Let's begin with the surface this binder covers. It is a face of a bacterial thiamine-binding protein, built from a greasy stretch of helix rich in phenylalanine and leucine, with neighbouring strands and loops that supply a good number of acidic side chains. The binder is a nanobody, and it meets this face with all three of its CDR loops plus a patch of framework. Every structure and every outcome I describe comes from a prediction model; nobody has measured this binding in an assay.

The target reads: MNHISKAYQYFLFDFCLIKERIPMLAHIQFIPVGTGEELKELIAKTVDIIEKTELDYQLTSMGTLVEGEWDEIMALVRKCHDTLFEQANRIVTSIVLDDRKDAKNRLKGKVLEVEYALGRSLKTAGLT

The starting nanobody reads: QVQLQESGGGLVQAGGSLRLSCAASGRTKRVRVMAWFRQTPGKEREFVAAIHLRSGDTLYADSVKGRLTISRGNAKNTVSLQMNVLKPDDTAVYYCAAFSLRYSGIDVYWGQGTQVTVSS

The two are predicted to dock like this:
């Protein structure tokens, strides 16, 4: 539908990251223990809580992927635990975080890798 | 998912003014930049202006500096484009875009566009 030149894409990517960082990715699985037939209701409650955060998420067969900042993820986990403890006495929760410190360098690194791949021709043409 | 609604387009005489608005809705928590692009038939979309919603920093295409002003609106995730001293060359469909920060990169969302026509 729409082609934006690479120059504008690069400027707008860099512009987006002014005083920002990419969100981290969290994989979260709640396992309430000893709930029996109530498990589906309890898991549905956690999904409702996640939806209400307005964070980007994806349900999987092995838990939920959620994108967010540290405080957002931990607040979500706490709220889910508080809700689950209304009906469960024990919860085992698995959380795996992929958190990347240097979002600007990561994005710039990908651009530089492409420029190295094309660099001999770009250096010859683009040295002005 | 982010939905964008533009408004404010129309017909105006050369030298006149228009104000465009765009509101983002849906999953807007990670939207960081909103922008205006424009397109004439047979050409690619041309960048017009962008604003960073948190910092207020702006970017403008050289062709519109001093005549067009992007600003944040009163409502959250709303921007406007004040268009002054309009020229027939400004005739185009104006598209709002939103840039959302994701784990995998930056997602771009587009509005359906609003027509601006500048007659002499």
């Amino acid at each position: 539908m729409n082609h934006i030149s690479k120059a504008y894409q690069y400027f707008l990517f860099d512009f987006c990251l002014i005083k920002e960082r990419i969100p981290m990715l969290a994989h979260i699985q709640f396992i309430p223990v000893g709930t029996g037939e109530e498990l589906k209701e309890l898991i549905a409650k956690t999904v409702d809580i996640i939806e209400k955060t307005e964070l980007d998420y994806q349900l999987t067969s092995m838990g939920t992927l959620v994108e967010g900042e540290w405080d957002e993820i931990m607040a979500l986990v706490r709220k889910c635990h508080d809700t689950l403890f209304e009906q469960a006495n024990r919860i085992v929760t698995s959380i795996v975080l992929d958190d990347r410190k240097d979002a600007k360098n990561r994005l710039k690194g990908k651009v530089l890798e492409v420029e190295y791949a094309l660099g001999r021709s770009l250096k010859t043409a683009g040295l002005t | 998912q982010v939905q964008l609604q533009e408004s404010g387009g129309g017909l105006v005489q050369a030298g006149g003014s228009l104000r465009l608005s765009c509101a983002a809705s849906g999953r807007t928590k990670r939207v960081r930049v909103m922008a205006w692009f424009r397109q004439t038939p047979g050409k690619e979309r041309e960048f017009v202006a962008a604003i960073h919603l948190r910092s207020g920093d702006t970017l403008y295409a050289d062709s519109v500096k001093g005549r067009l002003t992007i600003s944040r609106g009163n409502a959250k995730n709303t921007v406007s484009l004040q268009m002054n001293v309009l020229k027939p060359d400004d005739t185009a469909v104006y598209y709002c875009a939103a840039f959302s920060l994701r784990y995998s990169g930056i997602d771009v969302y587009w509005g359906q566009g609003t027509q601006v026509t500048v007659s002499s």

Numbers simply run along each chain as shown. In the starting model, the binder's Val33, Ala50, His52, Asp57 and Leu59 gather around the target's Phe15. Its arginines reach for target acids, and Tyr103 in CDR3 settles among Met24, Leu25, Glu67, Asp98 and Arg100. This is our first parent.

The first candidate carries two replacements, p.Lys29Glu in CDR1 and p.Tyr103Ala in CDR3. If we introduce them together, what we expect to see is much looser binding, so the parent stays. In the parent, Lys29 forms a salt bridge with the target's Glu72, and Tyr103 hydrogen-bonds to Asp98 and Arg100. The model gives no trustworthy placement for the new pair. Glutamate probably repels the acids near Lys29, and alanine is too small to replace tyrosine's contacts, but we can't divide the loss between them.

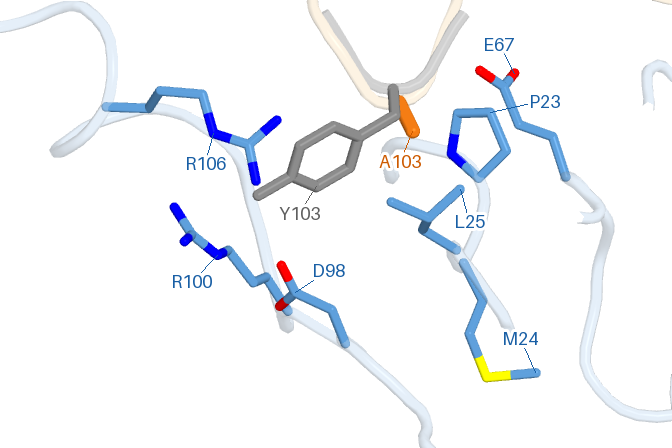
Close-up of p.Tyr103Ala near the target's Leu25, Glu67, Asp98 and Arg100, with the old side chain gray, the new one orange and the target blue. Dashes in these pictures mark polar contacts in a single prediction; the text counts only contacts that most of the models share.

Next comes p.Arg102Thr, also in CDR3. Relative to the parent, it is predicted to bind worse, and we don't carry it forward. Arg102 bridges two target acids, Asp56 and Glu67. Threonine only grazes them, along with Ile22 and Pro23. The likely reason is charge: threonine has none to offer. Arg30 picks up a salt bridge with Glu72 in this model, but that does not appear to make up the difference.

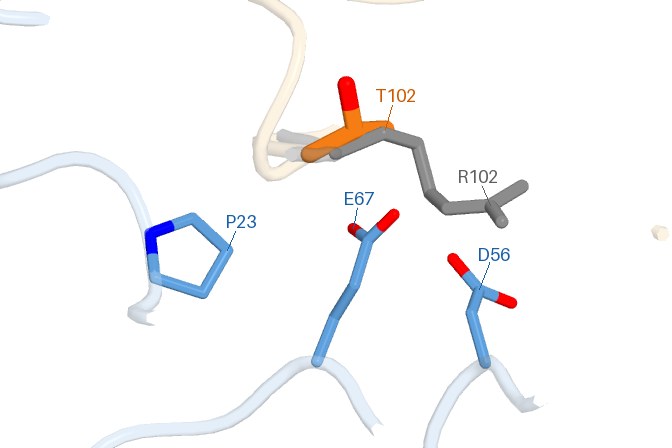
Close-up of p.Arg102Thr beside the target's Pro23, Asp56 and Glu67.

Now a pair, p.Ala50Thr in CDR2 and p.Phe99Pro in CDR3. This variant is predicted to leave the binder about as able to bind the target as before, and the parent stays. Residue 50 rests against the target's Phe15 either way. At 99, phenylalanine touches Leu12, while proline touches Cys16 instead. One nonpolar contact seems to stand in for another, though with two changes at once, a gain and a loss could also be cancelling out.

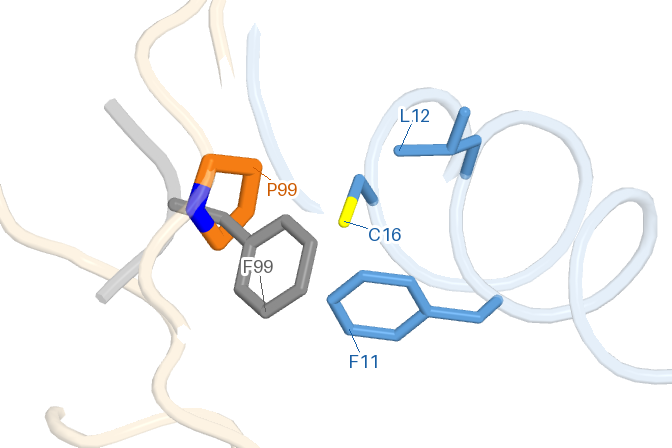
Close-up of p.Phe99Pro near the target's Phe11, Leu12 and Cys16.

The next candidate is p.Asp107Phe, in CDR3. Following this replacement, we expect the target to be bound better than by the parent, so it becomes the new parent. Asp107 has no steady contact with the target. Phe107 lies against Leu112 and Val114, and next door the backbone of Ile106 now hydrogen-bonds with the backbone of the target's Lys110 and Leu112. A plausible reading is that a greasy ring suits leucine and valine where a charged side chain finds no partner.

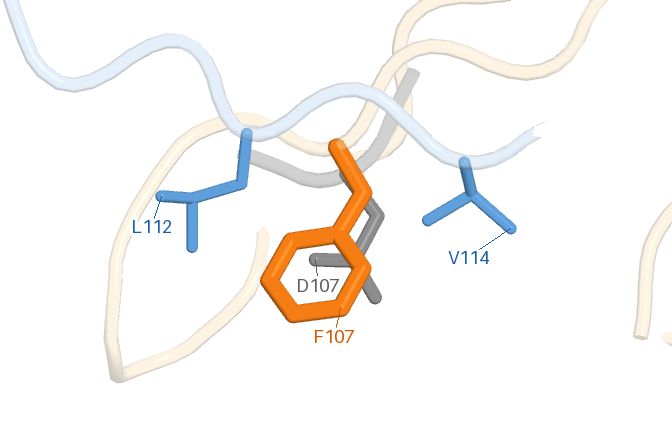
Close-up of p.Asp107Phe against the target's Leu112 and Val114.

On that parent we try p.Asp57Ile in CDR2. If we introduce it, what the model leads us to expect is tighter binding, and the parent is updated again. On paper, little moves: aspartate touches the target's Phe15, and so does isoleucine. What changes is the character of the contact. Isoleucine is nonpolar and probably a more comfortable neighbour for an aromatic ring than a charged aspartate.

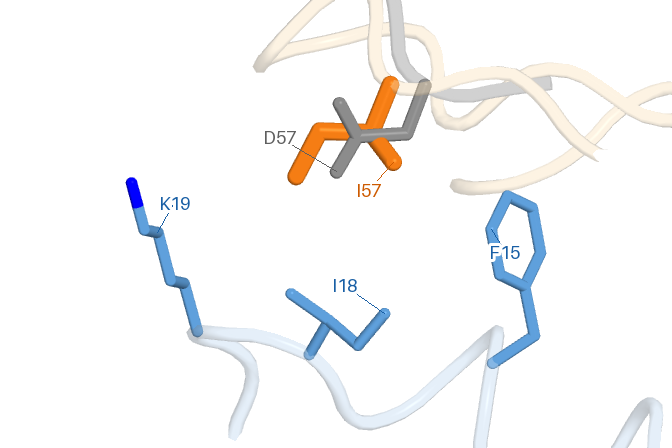
Close-up of p.Asp57Ile near the target's Phe15, Ile18 and Lys19.

Then two CDR3 replacements together, p.Phe99Tyr and p.Phe107Leu. Relative to the parent, this pair is expected to bind worse, and it is set aside. Phe99 now sits among the target's Ile4, Leu12, Cys16 and Val111; tyrosine keeps only Leu12. At 107, leucine holds Leu112 but lets go of Val114. Both sites lose nonpolar contact, which fits the result, but this candidate can't tell us which loss matters more.

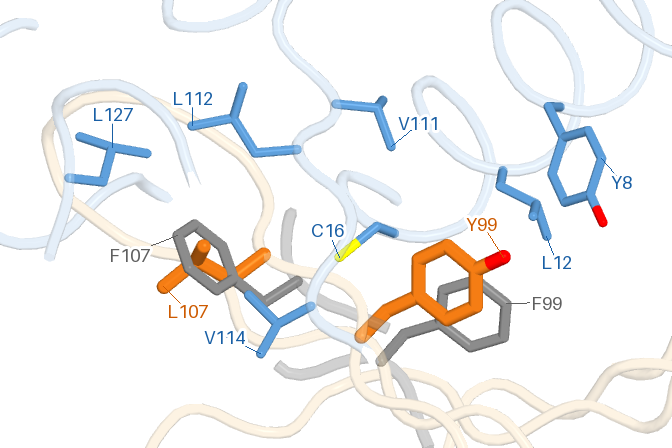
Close-up of p.Phe99Tyr and p.Phe107Leu near the target's Leu12, Cys16, Val111, Leu112 and Val114.

Next is p.Arg54Ser in CDR2. This variant is predicted to leave the binder roughly as able to bind the target as the parent, which stays in place. That may surprise you, because Arg54 forms a salt bridge with the target's Glu20 and serine hardly reaches it. One possible explanation is redundancy: the binder's Arg32 also pairs with Glu20, so that acid need not be left without a partner.

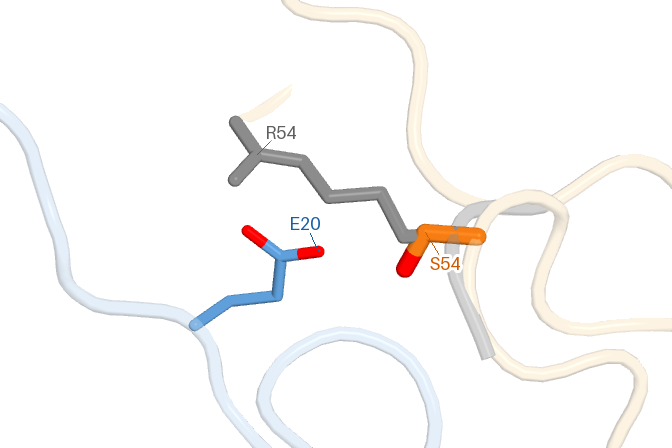
Close-up of p.Arg54Ser beside the target's Glu20.

Now p.Val33Tyr in CDR1 with p.His52Val in CDR2. Following these replacements, we expect the target to be bound much worse than by the parent, so neither is kept. Tyr33 actually gains: it still touches Phe15 and Cys16, adds Glu20, and its side chain hydrogen-bonds to the backbone of Cys16. Val52 keeps Phe15 and adds Lys19, but loses histidine's hydrogen bonds to Glu20 and to the backbone of Ile18. Valine's side chain can't make such bonds, which may be part of the cost; the bulk of Tyr33 could be another part.

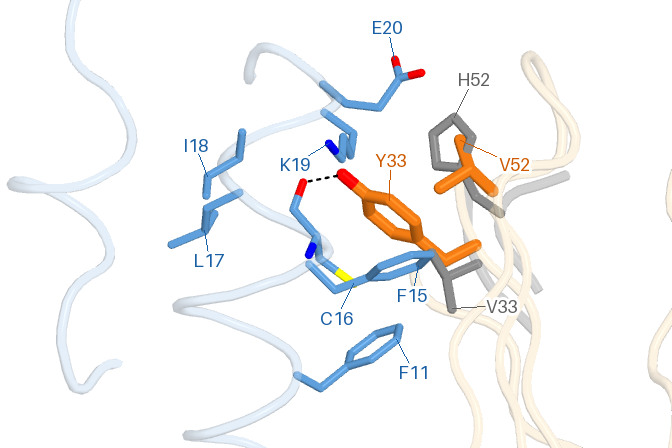
Close-up of p.Val33Tyr and p.His52Val around the target's Phe15, Cys16, Ile18, Lys19 and Glu20.

Position 52 returns with p.His52Lys, alongside p.Tyr109Arg in CDR3. If we introduce these, the prediction is much looser binding, and the parent holds. Lysine still touches Phe15 and hydrogen-bonds to its backbone, but histidine's contacts with Ile18 and Glu20 are gone. Residue 109 has no steady contact before or after. Those losses point the same way as the result, yet they don't fully explain a drop this large, nor do they isolate either replacement.

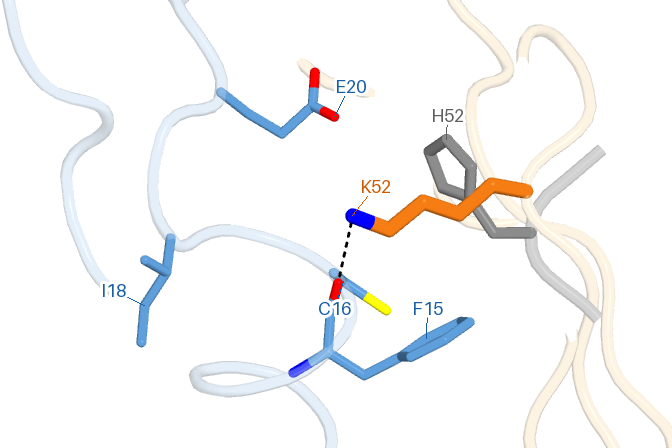
Close-up of p.His52Lys near the target's Phe15, Ile18 and Glu20.

The next pair is p.Lys29Leu in CDR1 and p.Leu101Phe in CDR3. Relative to the parent, it is predicted to bind better, and both replacements go forward. Leu29 gives up the salt bridge with the target's Glu72 but stays against Glu54 and Leu55. Phe101 spreads from Glu20 alone to Cys16, Glu20 and Arg21. The larger ring's wider contact may help pay for the lost charge pair, though the two effects are never separated.

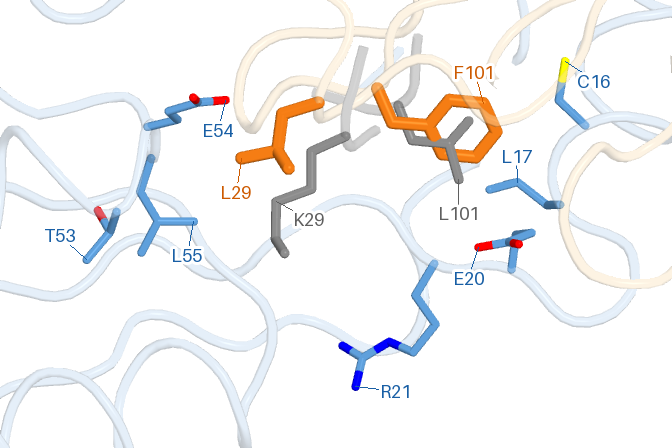
Close-up of p.Lys29Leu and p.Leu101Phe near the target's Cys16, Glu20, Arg21, Glu54 and Leu55.

With that parent in hand, we look at p.Thr58Tyr, in CDR2. This variant is predicted to leave the binder about as able to bind the target, so the parent is unchanged. Threonine just grazes the target's Phe15, and tyrosine does no more than that. A bigger aromatic side chain presumably helps only if it finds something to rest on.

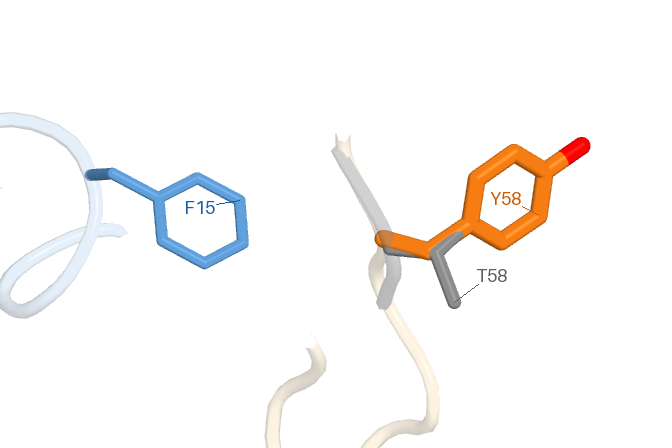
Close-up of p.Thr58Tyr beside the target's Phe15.

Back in CDR3, the candidate is p.Gly105Leu. Following it, we expect the target to be bound far worse than by the parent, and it is dropped. Glycine lightly meets the target's Leu107. Leucine adds only faint touches to Lys110 and Leu112, while the whole binder shifts and Arg30 loses its salt bridge with Glu69. Most likely there is simply little room for a side chain here.

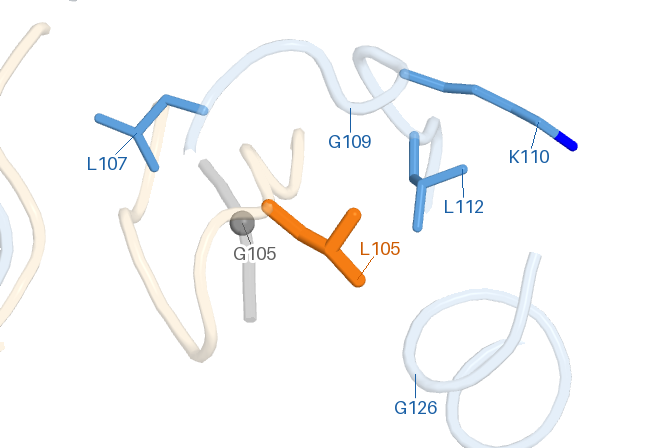
Close-up of p.Gly105Leu near the target's Leu107, Lys110 and Leu112.

Next, p.Phe99Trp and p.Tyr103Val, both in CDR3. If we introduce them, the expected result is much looser binding, and the parent stays. Trp99 keeps Leu12 and gains a hydrogen bond to Tyr8, but leaves Cys16 and Val111. Val103 keeps its backbone bond to Glu67, but the contacts with Asp98 and Arg106 disappear. Valine's side chain can't hydrogen-bond to Asp98, a probable part of the cost. The binder also shifts, so the blame remains shared.

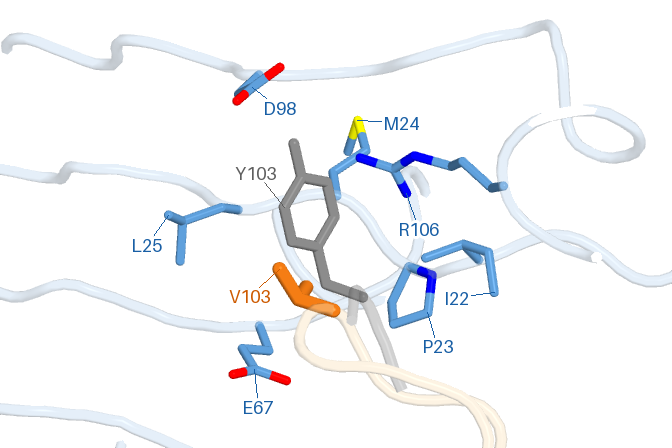
Close-up of p.Tyr103Val near the target's Pro23, Leu25, Glu67, Asp98 and Arg106.

Now p.Phe99Tyr gets a test alone. Relative to the parent, it is expected to bind far worse, and we leave it behind. Tyrosine keeps the target's Leu12 and Cys16 but loses Val111. Elsewhere, the binder's Ile57 comes away from Phe15. The added hydroxyl is perhaps unwelcome in such nonpolar surroundings, although these contact changes look too modest to account for the whole drop.

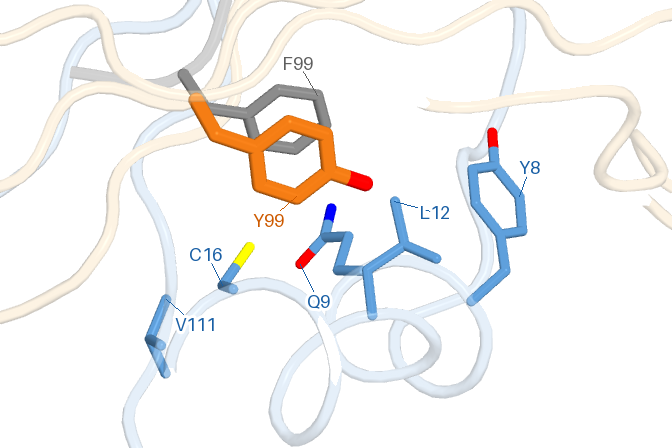
Close-up of p.Phe99Tyr near the target's Leu12, Cys16 and Val111.

Consider, then, p.Ile57Asp in CDR2 with p.Phe101Pro in CDR3. This variant is predicted to leave the binder far less able to bind the target, so the parent stands. Asp57 keeps Phe15 but loses Lys19. Pro101 keeps Cys16 and adds Leu17, but gives up Glu20 and Arg21. Proline lacks the broad aromatic face of phenylalanine, and aspartate brings a charge back beside Phe15; either could contribute.

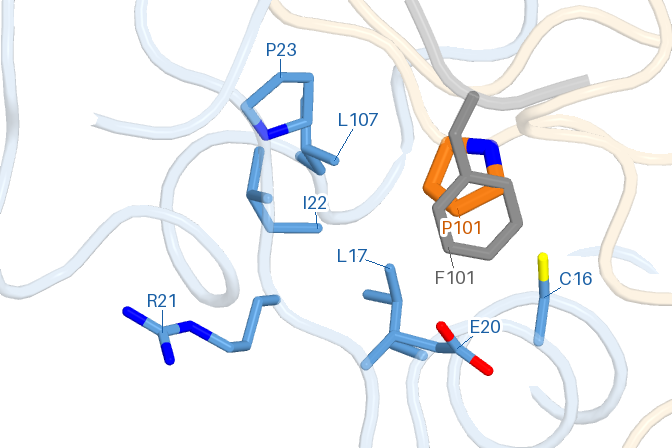
Close-up of p.Phe101Pro near the target's Cys16, Leu17, Glu20 and Arg21.

So the best design overall is the parent we are still holding, with p.Lys29Leu, p.Asp57Ile, p.Leu101Phe and p.Asp107Phe. It is predicted to bind far better than the starting nanobody, and the model is confident of its interface.

The final nanobody reads: QVQLQESGGGLVQAGGSLRLSCAASGRTLRVRVMAWFRQTPGKEREFVAAIHLRSGITLYADSVKGRLTISRGNAKNTVSLQMNVLKPDDTAVYYCAAFSFRYSGIFVYWGQGTQVTVSS

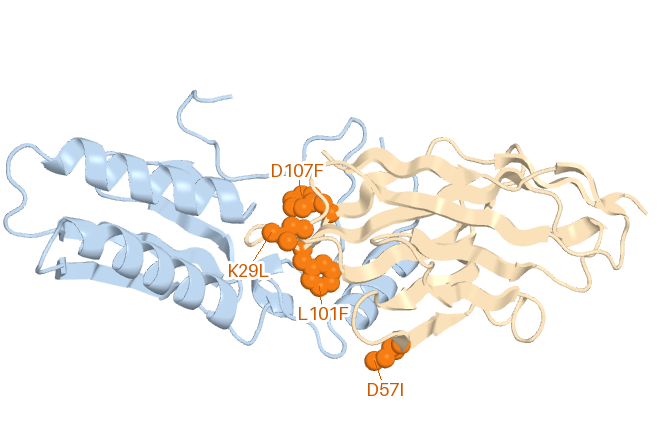
The whole final complex, with the target pale blue, the binder pale orange and the side chains that differ from the start shown as orange spheres.

What does this target want from a binder? The predictions favor nonpolar side chains over its greasy surface: isoleucine at 57 against Phe15, and phenylalanine at 107 against Leu112. At 99, phenylalanine is the safe choice in the later parents; tyrosine is costly even alone, while proline passes only in the earliest one, alongside another change. Phenylalanine at 101 and leucine at 29 look favorable, but only as a pair.

Polar groups matter where they have partners. The predictions favor arginine at 102, facing Asp56 and Glu67. They also favor tyrosine at 103 and histidine at 52, though every replacement there came with another change. Arginine at 54 seems dispensable, and a larger residue at 58 buys nothing.

What to avoid, then, is a side chain at 105, where glycine is favored, and a negative charge at 57. Be wary of one at 29 too, close to the target's own acids, although that case was never tested alone.